# Design review: a nanobody against a bacterial XRE family transcriptional regulator

Target sequence: MARPPIHPGEVLADELDELGFSANQLAQQIKVPANRISEIIRGRRGITGDTALRLGHWFQTSPEFWLNLQTAYDLRVAEQAAGEEINTLPVRPQQSTDAAQQPVM

Starting nanobody: EVQLVESGGGLVQAGGSLRLSCAASGFTVDRNLVGWYRQAPGKQRVVVASIDYAGVAEYANSVKGRFTISRDNAKNTVYLQMNSLKPEDTAVYYCARGTLARRDEPDSWGQGTQVTVSS

Modelled complex:
Amino acid sequence: MARPPIHPGEVLADELDELGFSANQLAQQIKVPANRISEIIRGRRGITGDTALRLGHWFQTSPEFWLNLQTAYDLRVAEQAAGEEINTLPVRPQQSTDAAQQPVM
Amino acid sequence: EVQLVESGGGLVQAGGSLRLSCAASGFTVDRNLVGWYRQAPGKQRVVVASIDYAGVAEYANSVKGRFTISRDNAKNTVYLQMNSLKPEDTAVYYCARGTLARRDEPDSWGQGTQVTVSS
């Protein structure tokens, strides 16, 4: 059974707690509305490119660090919601092998 | 209680390989930053490799292409595969749980495992 997906907001909240920073203080530092950070922390808002750039700058990570968290979350949520159904769908038709490997013999 | 237990160290000839294991308890390795650090004699402890929540690895320049960090979430274990070992890799290797905010100051450490690479 798969573990529950980690929302990027959980990571953000834990890191702010380690530093003793509030969501409001972070929002002021990176010049975004305070509710953007609080909604991310509560899991109600995802991380977009703009937010990832600002968080990456502030935390001295790549912006991809934050976007990868969002991507992993989105995939895990989607797998839990529809993964079994998706596994029953057809796959693309298989292409034939290289002509040199065809039974020319 | 958070615990990290390293194993797999030993003596190996230059050019050889070792695989280190870090068995974690009290936290899950896929919901935390976990890294391998090393301390050579007379030197400070420095980061070697880390793996993040999404499974993305980062490496110190001195080990890129030779070392691979990985994890097994079912066993709650993080690994360091060390190939093409050099005498300069001789150190005590530690597994640690870290944070973005304090990357040089992990909050939990293992006991360390000695790796010795002979020429």
């Amino acid at each position: 059974m798969a573990r529950p997906p980690i929302h990027p907001g959980e990571v953000l909240a834990d890191e702010l707690d380690e530093l003793g920073f509030s969501a409001n203080q972070l929002a002021q530092q990176i010049k975004v509305p305070a509710n953007r950070i609080s909604e991310i922390i509560r899991g109600r808002r995802g991380i977009t490119g703009d937010t990832a750039l600002r968080l990456g700058h502030w935390f001295q990570t790549s912006p991809e660090f934050w976007l990868n968290l969002q991507t992993a979350y989105d995939l895990r949520v989607a797998e839990q919601a529809a993964g079994e159904e998706i596994n029953t769908l057809p796959v693309r038709p298989q292409q034939s092998t290289d002509a040199a490997q065809q039974p020319v013999m | 209680e958070v615990q990290l237990v390293e194993s797999g160290g030993g003596l190996v000839q230059a050019g050889g390989s070792l695989r280190l294991s870090c068995a974690a308890s009290g936290f899950t390795v896929d919901r935390n930053l976990v890294g391998w650090y090393r301390q050579a004699p007379g030197k400070q402890r420095v980061v070697v490799a880390s793996i993040d929540y999404a499974g993305v690895a980062e490496y110190a320049n001195s080990v890129k292409g030779r070392f691979t960090i990985s994890r097994d979430n079912a066993k709650n274990t993080v690994y360091l595969q060390m190939n093409s070992l050099k005498p300069e890799d001789t150190a005590v290797y530690y597994c640690a749980r870290g944070t973005l905010a304090r990357r040089d100051e992990p909050d939990s450490w293992g006991q360390g495992t000695q790796v010795t690479v002979s020429s």

The site on the regulator combines an acidic helix, carrying Glu10, Asp14, Glu15 and Glu18, with a hydrophobic surface that includes Val11, Leu19, Phe59, Phe65 and Leu69. Target loops flank it, with Arg3 and Ile6 in one and Gln60, Thr61 and Ser62 in another. The starting nanobody places CDR1 against the target's N-terminal loop, CDR2 around its Phe65, and CDR3 between the acidic helix and the Gln60 loop.

All structures and binding outcomes here are computed predictions, not measurements. Residues are numbered sequentially along each chain, without an antibody numbering scheme.

## CDR1 and CDR2 at the N-terminal loop and hydrophobic surface

With Arg31Ser, predicted binding weakens sharply relative to the starting design. The binder's Arg31 forms a salt bridge with target Glu10, hydrogen bonds to the Pro4 backbone and rests against Ile6. Serine lacks both the charge and the reach, which may explain why this design has no reliably placed complex.

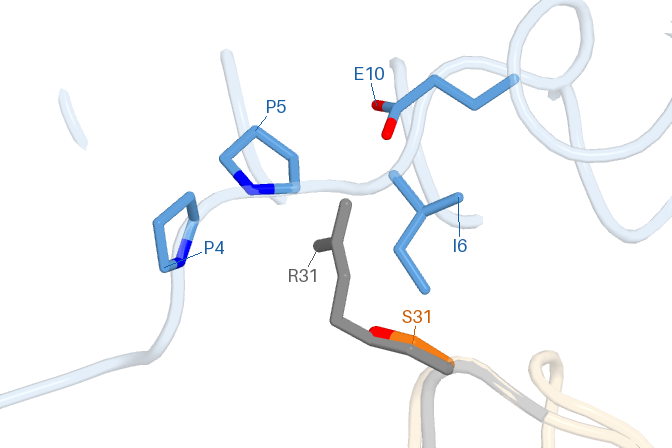
Arg31Ser overlaid on the earlier pose, with the old side chain in gray, the new one in orange, and target Pro4, Pro5, Ile6 and Glu10 in blue. Dashes in these pictures mark polar contacts in a single prediction; a bond that most other predictions lack is treated as absent in the text.

The Tyr53Phe variant shows much poorer predicted binding. The binder's Tyr53 lies against target Val11, Phe65 and Leu69, yet keeping the ring without its hydroxyl leaves the pose uncertain. These hydrophobic contacts do not explain the loss, though a polar tip may matter so near the acidic helix.

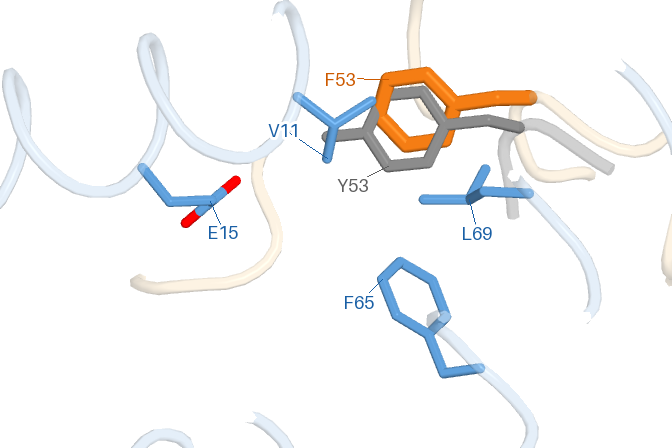
Tyr53Phe beside target Val11, Glu15, Phe65 and Leu69.

If the binder takes on Arg31Tyr, its engagement with the target is expected to be severely impaired. No dependable pose emerges. Tyrosine offers more bulk than serine but cannot replace the salt bridge to target Glu10, suggesting that size alone is insufficient here.

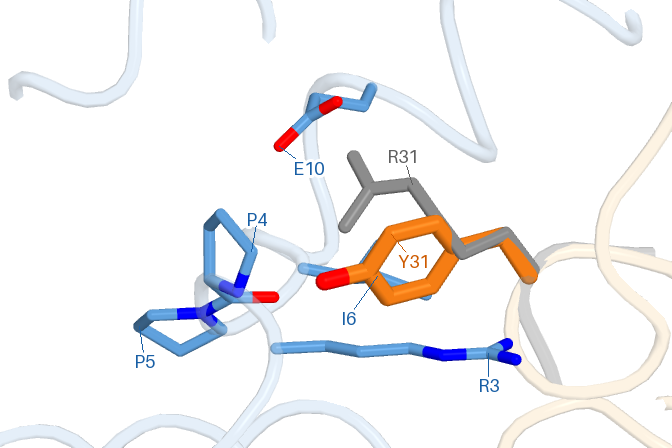
Arg31Tyr overlaid on the earlier pose, near target Arg3, Pro4, Ile6 and Glu10.

## CDR3 between the acidic helix and the Gln60 loop

With Ala101Leu, modelled binding weakens. The binder's Ala101 touches target Leu19 while its backbone hydrogen bonds to Glu15. The leucine design cannot be placed with confidence, possibly because the larger side chain crowds a spot where the backbone must approach closely.

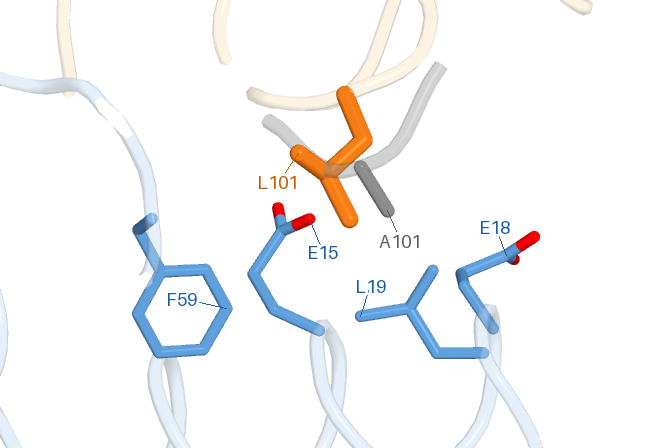
Ala101Leu with target Glu15, Glu18, Leu19 and Phe59.

The Leu100Glu variant shows far poorer computed binding. The binder's Leu100 nestles among target Glu15, Phe59, Thr61, Phe65 and Trp66, with a backbone hydrogen bond to Glu15. Glutamate would put a negative charge in a largely hydrophobic pocket beside another acid, a likely reason that no convincing complex forms.

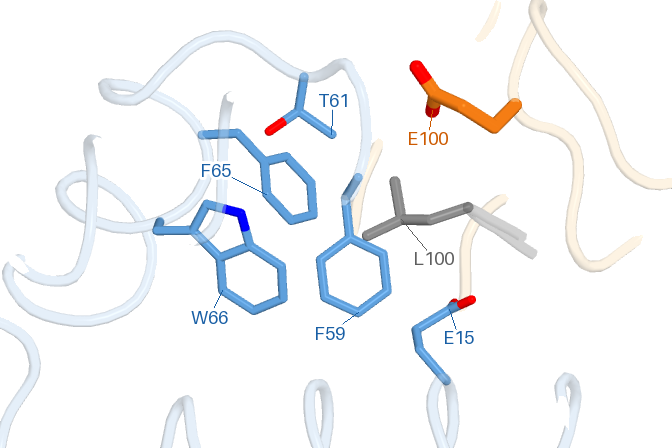
Leu100Glu overlaid on the earlier pose, among target Glu15, Phe59, Thr61, Phe65 and Trp66.

If the binder takes on Leu100Ile, its engagement is predicted to be enhanced. Isoleucine keeps the same neighbours and the backbone hydrogen bond to target Glu15, so the contacts do not explain the gain. Branching closer to the backbone may fit the pocket better or steady the loop. This design replaces the start as the current lead.

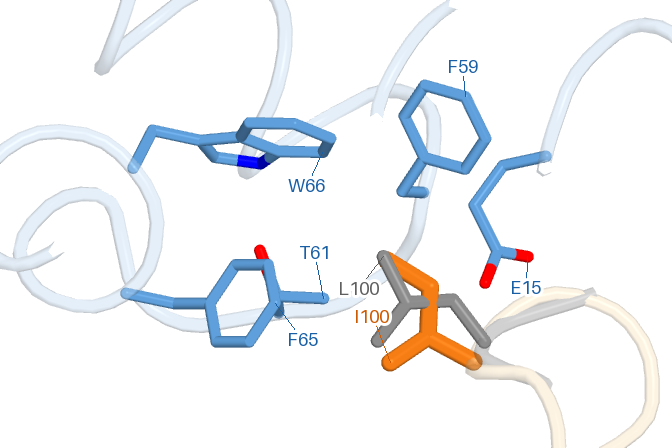
Leu100Ile among target Glu15, Phe59, Thr61, Phe65 and Trp66.

With Arg103Gln, predicted binding falls below that of the current lead. The binder's Arg103 hydrogen bonds to the backbone of target Phe59 and Gln60, whereas glutamine makes no lasting contact. Although glutamine can also donate hydrogen bonds, it is probably too short to span this gap.

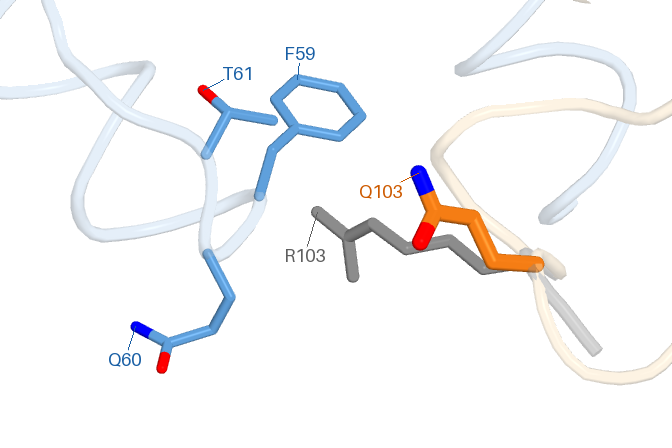
Arg103Gln near target Phe59, Gln60 and Thr61.

## The CDR2 face and the base of CDR3

The Tyr53Arg variant shows better predicted binding. The binder exchanges ring contacts with target Val11, Phe65 and Leu69 for a salt bridge to Asp14 and a hydrogen bond to the Glu10 backbone. A long, positive side chain plausibly complements the acidic helix.

The pose also shifts. Binder Asp30 gains a backbone hydrogen bond to target Arg3, while binder Ala54 and Val56 meet target Ile6 and Phe65, respectively. Binder Thr28 leaves target Arg3, and binder Arg31 releases target Pro4 and Ile6. The benefit may therefore reflect the whole rearrangement. The current lead now carries Tyr53Arg + Leu100Ile.

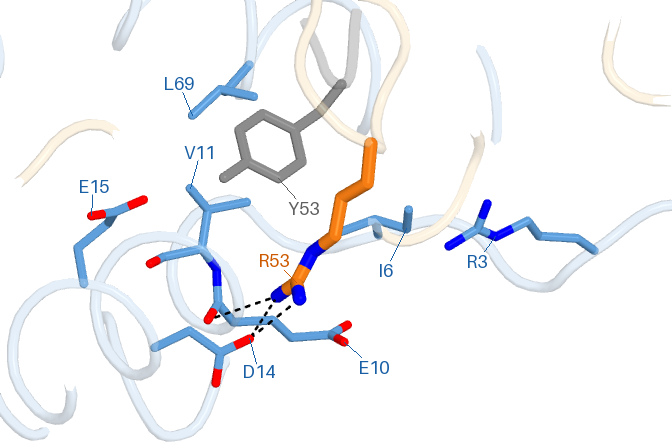
Tyr53Arg with target Arg3, Ile6, Glu10, Val11, Asp14, Glu15 and Leu69.

If the binder takes on Asp52Tyr, its modelled engagement is greatly impaired. The binder's Asp52 sits against target Phe65, and tyrosine keeps that contact while adding Val11 and a hydrogen bond to Glu15. However, the hydrogen bonds from binder Asp30 to target Arg3 and from binder Arg53 to target Glu10 disappear. The ring may gain its local contacts by disturbing the wider fit.

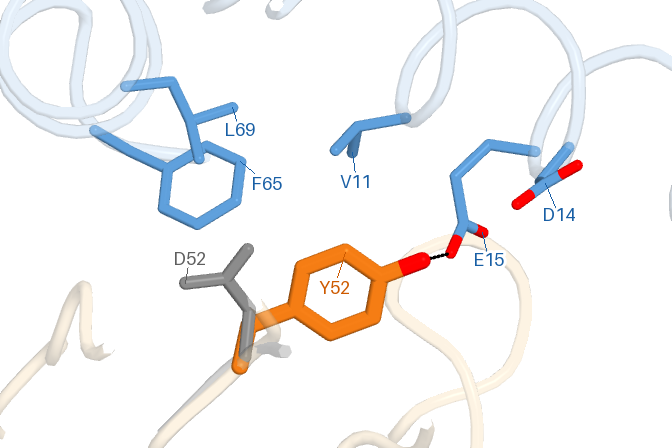
Asp52Tyr beside target Val11, Asp14, Glu15, Phe65 and Leu69.

With Gly98Met, predicted binding improves. Neither residue makes a persistent target contact, although binder Arg53 now touches target Ile6 and gives up its hydrogen bond to the Glu10 backbone. The effect appears indirect, perhaps because replacing a flexible glycine supports the shape of CDR3. The mutation joins Tyr53Arg + Leu100Ile in the current lead.

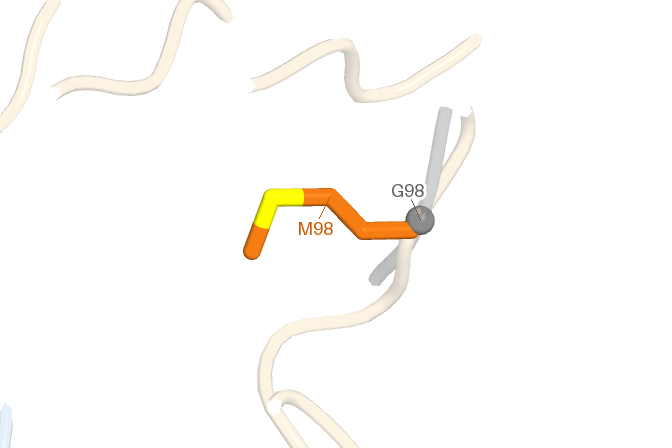
Gly98Met, with no target residue close enough to be drawn.

The Arg53Tyr variant, which restores the starting residue, shows poorer computed binding. Arginine's salt bridge to target Asp14 gives way to ring contacts with Val11, Phe65 and Leu69. Binder Arg31 recovers target Pro4 and Ile6 and escapes the like charge of target Arg3, but binder Asp30 loses its backbone hydrogen bond and binder Val56 leaves target Phe65. The arrangement around arginine thus seems preferable with Met98 in the binder too.

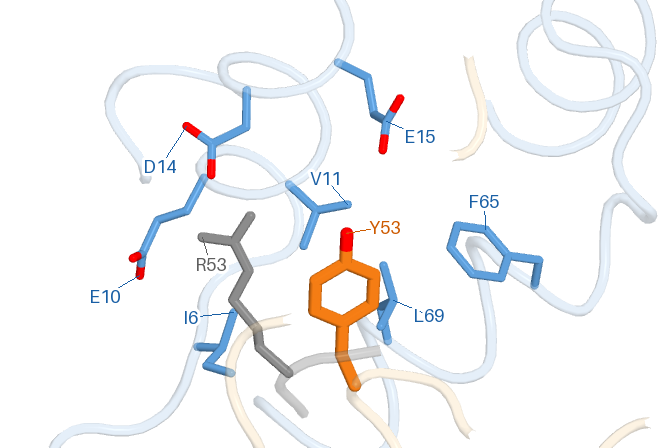
Arg53Tyr with target Ile6, Val11, Asp14, Phe65 and Leu69.

If the binder takes on Arg53Gly, its engagement is expected to be badly impaired. Glycine has nothing to lay against target Ile6 and Val11 or to pair with Asp14, and the pose becomes unreliable. Together with the phenylalanine and tyrosine results, this suggests that the position needs both reach and a polar end.

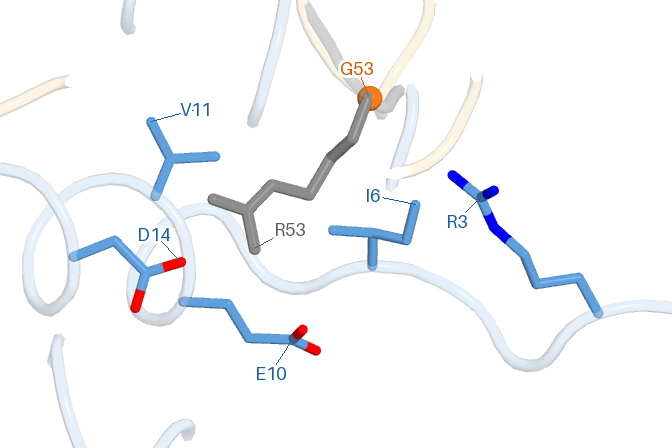
Arg53Gly overlaid on the earlier pose, near target Arg3, Ile6, Glu10, Val11 and Asp14.

## The central pocket and its charged surroundings

With Ile100Lys, predicted binding drops steeply. The binder's Ile100 fits against target Glu15, Phe59, Thr61 and Phe65, while the lysine design finds no trustworthy placement. Both charges fare badly at this position, so the pocket appears to require a hydrophobic occupant despite the nearby acids.

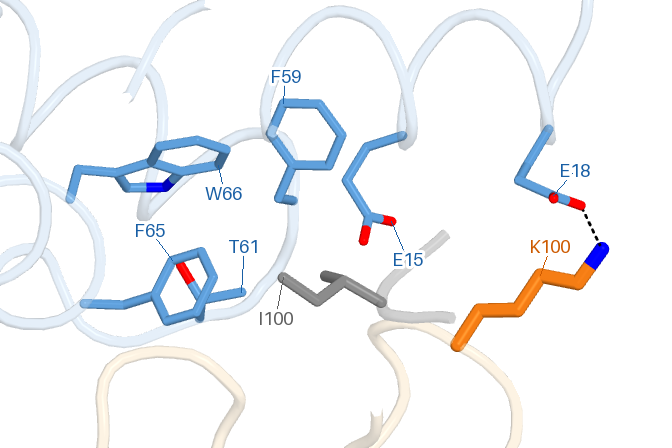
Ile100Lys among target Glu15, Glu18, Phe59, Thr61, Phe65 and Trp66.

The Asp30Glu variant shows poorer modelled binding. Both acids lie against target Arg3 and form a salt bridge and a backbone hydrogen bond with it. Binder Arg53 even regains its bond to the target's Glu10 backbone, and binder Arg31 no longer crowds the charge of target Arg3. These contacts leave the preference for the shorter acid unexplained.

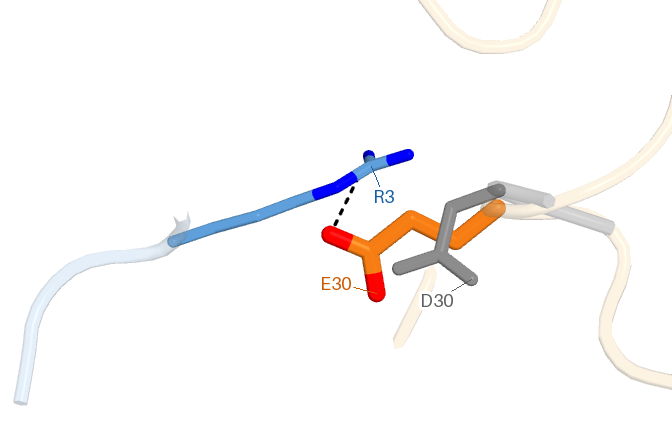
Asp30Glu next to target Arg3.

If the binder takes on Arg102Tyr, its engagement is predicted to be strongly impaired. The binder's Arg102 runs along target Glu18 and Leu19, pairing with the charge of Glu18 and hydrogen bonding to its backbone. Tyrosine cannot reproduce that combination, which probably accounts for the lack of a well-defined pose.

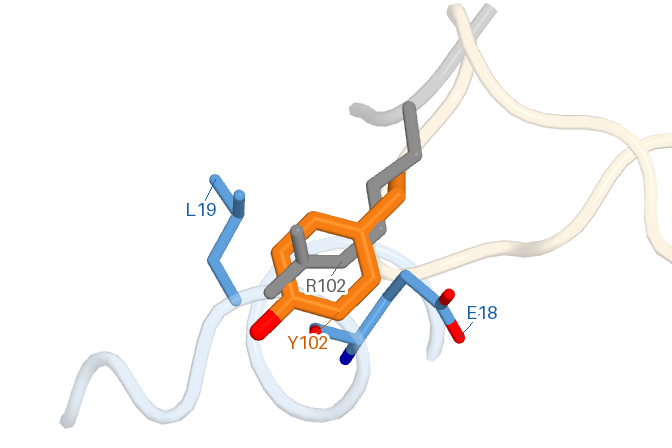
Arg102Tyr overlaid on the earlier pose, beside target Glu18 and Leu19.

With Leu33Gly, computed binding weakens dramatically. The binder's Leu33 only grazes target Glu15, yet the glycine design yields no credible complex. So small a contact hardly explains the result, and leucine may instead brace the neighbouring binding loops.

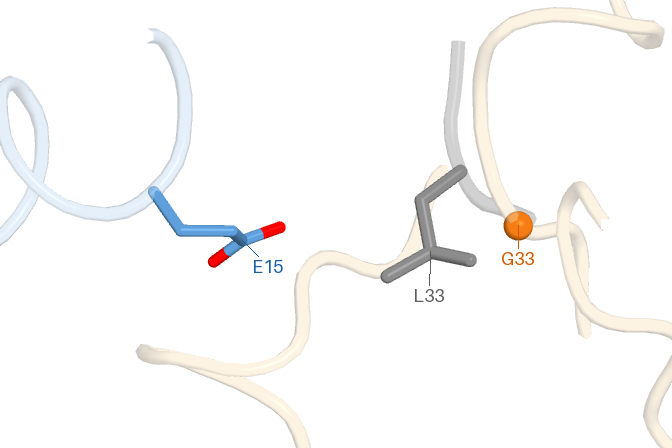
Leu33Gly near target Glu15.

## CDR2 against target Phe65

The Asp52Phe variant shows much poorer predicted binding. The ring retains aspartate's contact with target Phe65 and adds Val11. Binder Arg53 gains a salt bridge to target Glu10 but loses Val11, binder Asp30 loses its backbone bond to target Arg3, and binder Ile100 leaves target Thr61. As with tyrosine, extra bulk seems to unsettle contacts elsewhere.

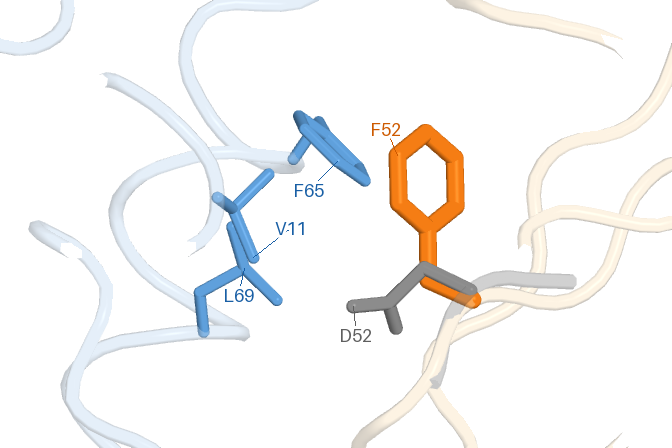
Asp52Phe beside target Val11, Phe65 and Leu69.

If the binder takes on Asp52Lys, its expected engagement is heavily impaired. A long, positive side chain replaces the compact acid beside target Phe65, and the binder's placement becomes uncertain. Tyrosine, phenylalanine and lysine all add size and remove the negative charge, so either change could underlie their losses.

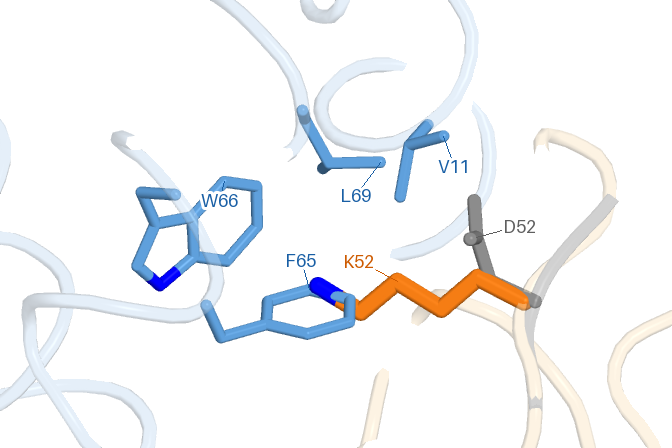
Asp52Lys overlaid on the earlier pose, near target Val11, Phe65, Trp66 and Leu69.

## The interface as a whole

The best design in this series carries Tyr53Arg + Gly98Met + Leu100Ile. Its predicted binding ranks far above that of the start, with moderate confidence in the modelled interface.

Final nanobody: EVQLVESGGGLVQAGGSLRLSCAASGFTVDRNLVGWYRQAPGKQRVVVASIDRAGVAEYANSVKGRFTISRDNAKNTVYLQMNSLKPEDTAVYYCARMTIARRDEPDSWGQGTQVTVSS

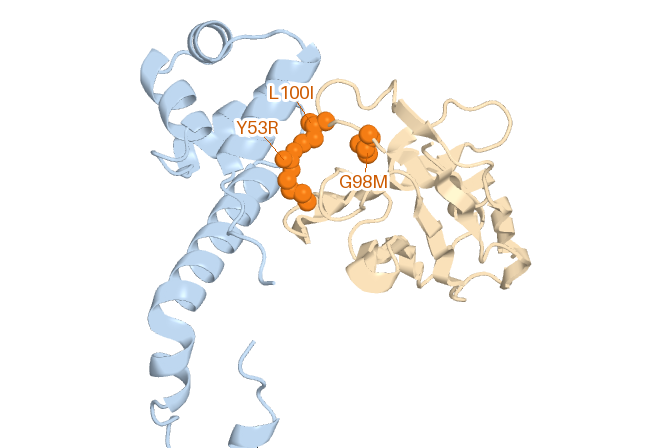
The whole final complex, with the target in pale blue, the binder in pale orange, and the side chains of Tyr53Arg + Gly98Met + Leu100Ile as orange spheres.

The predictions favor a hydrophobic anchor surrounded by long, polar side chains. Binder position 100 suits isoleucine, set against target Phe59 and Phe65, with a small alanine at 101 and both backbones bonding to target Glu15. Arginine is preferred at binder position 53 for target Asp14, at 102 for target Glu18, and at 103 for the target's Phe59 and Gln60 backbone. It is also preferred at binder position 31, although that comparison comes from the starting pose, and its salt bridge to target Glu10 is absent from the final model.

Elsewhere in the binder, the predictions favor short aspartates at 30 and 52, facing target Arg3 and Phe65, and they favor Leu33 and Met98 over glycine despite little or no direct contact. They argue against either charge at 100, extra bulk at 52 or 101, and shortening the interface arginines or exchanging them for aromatic rings.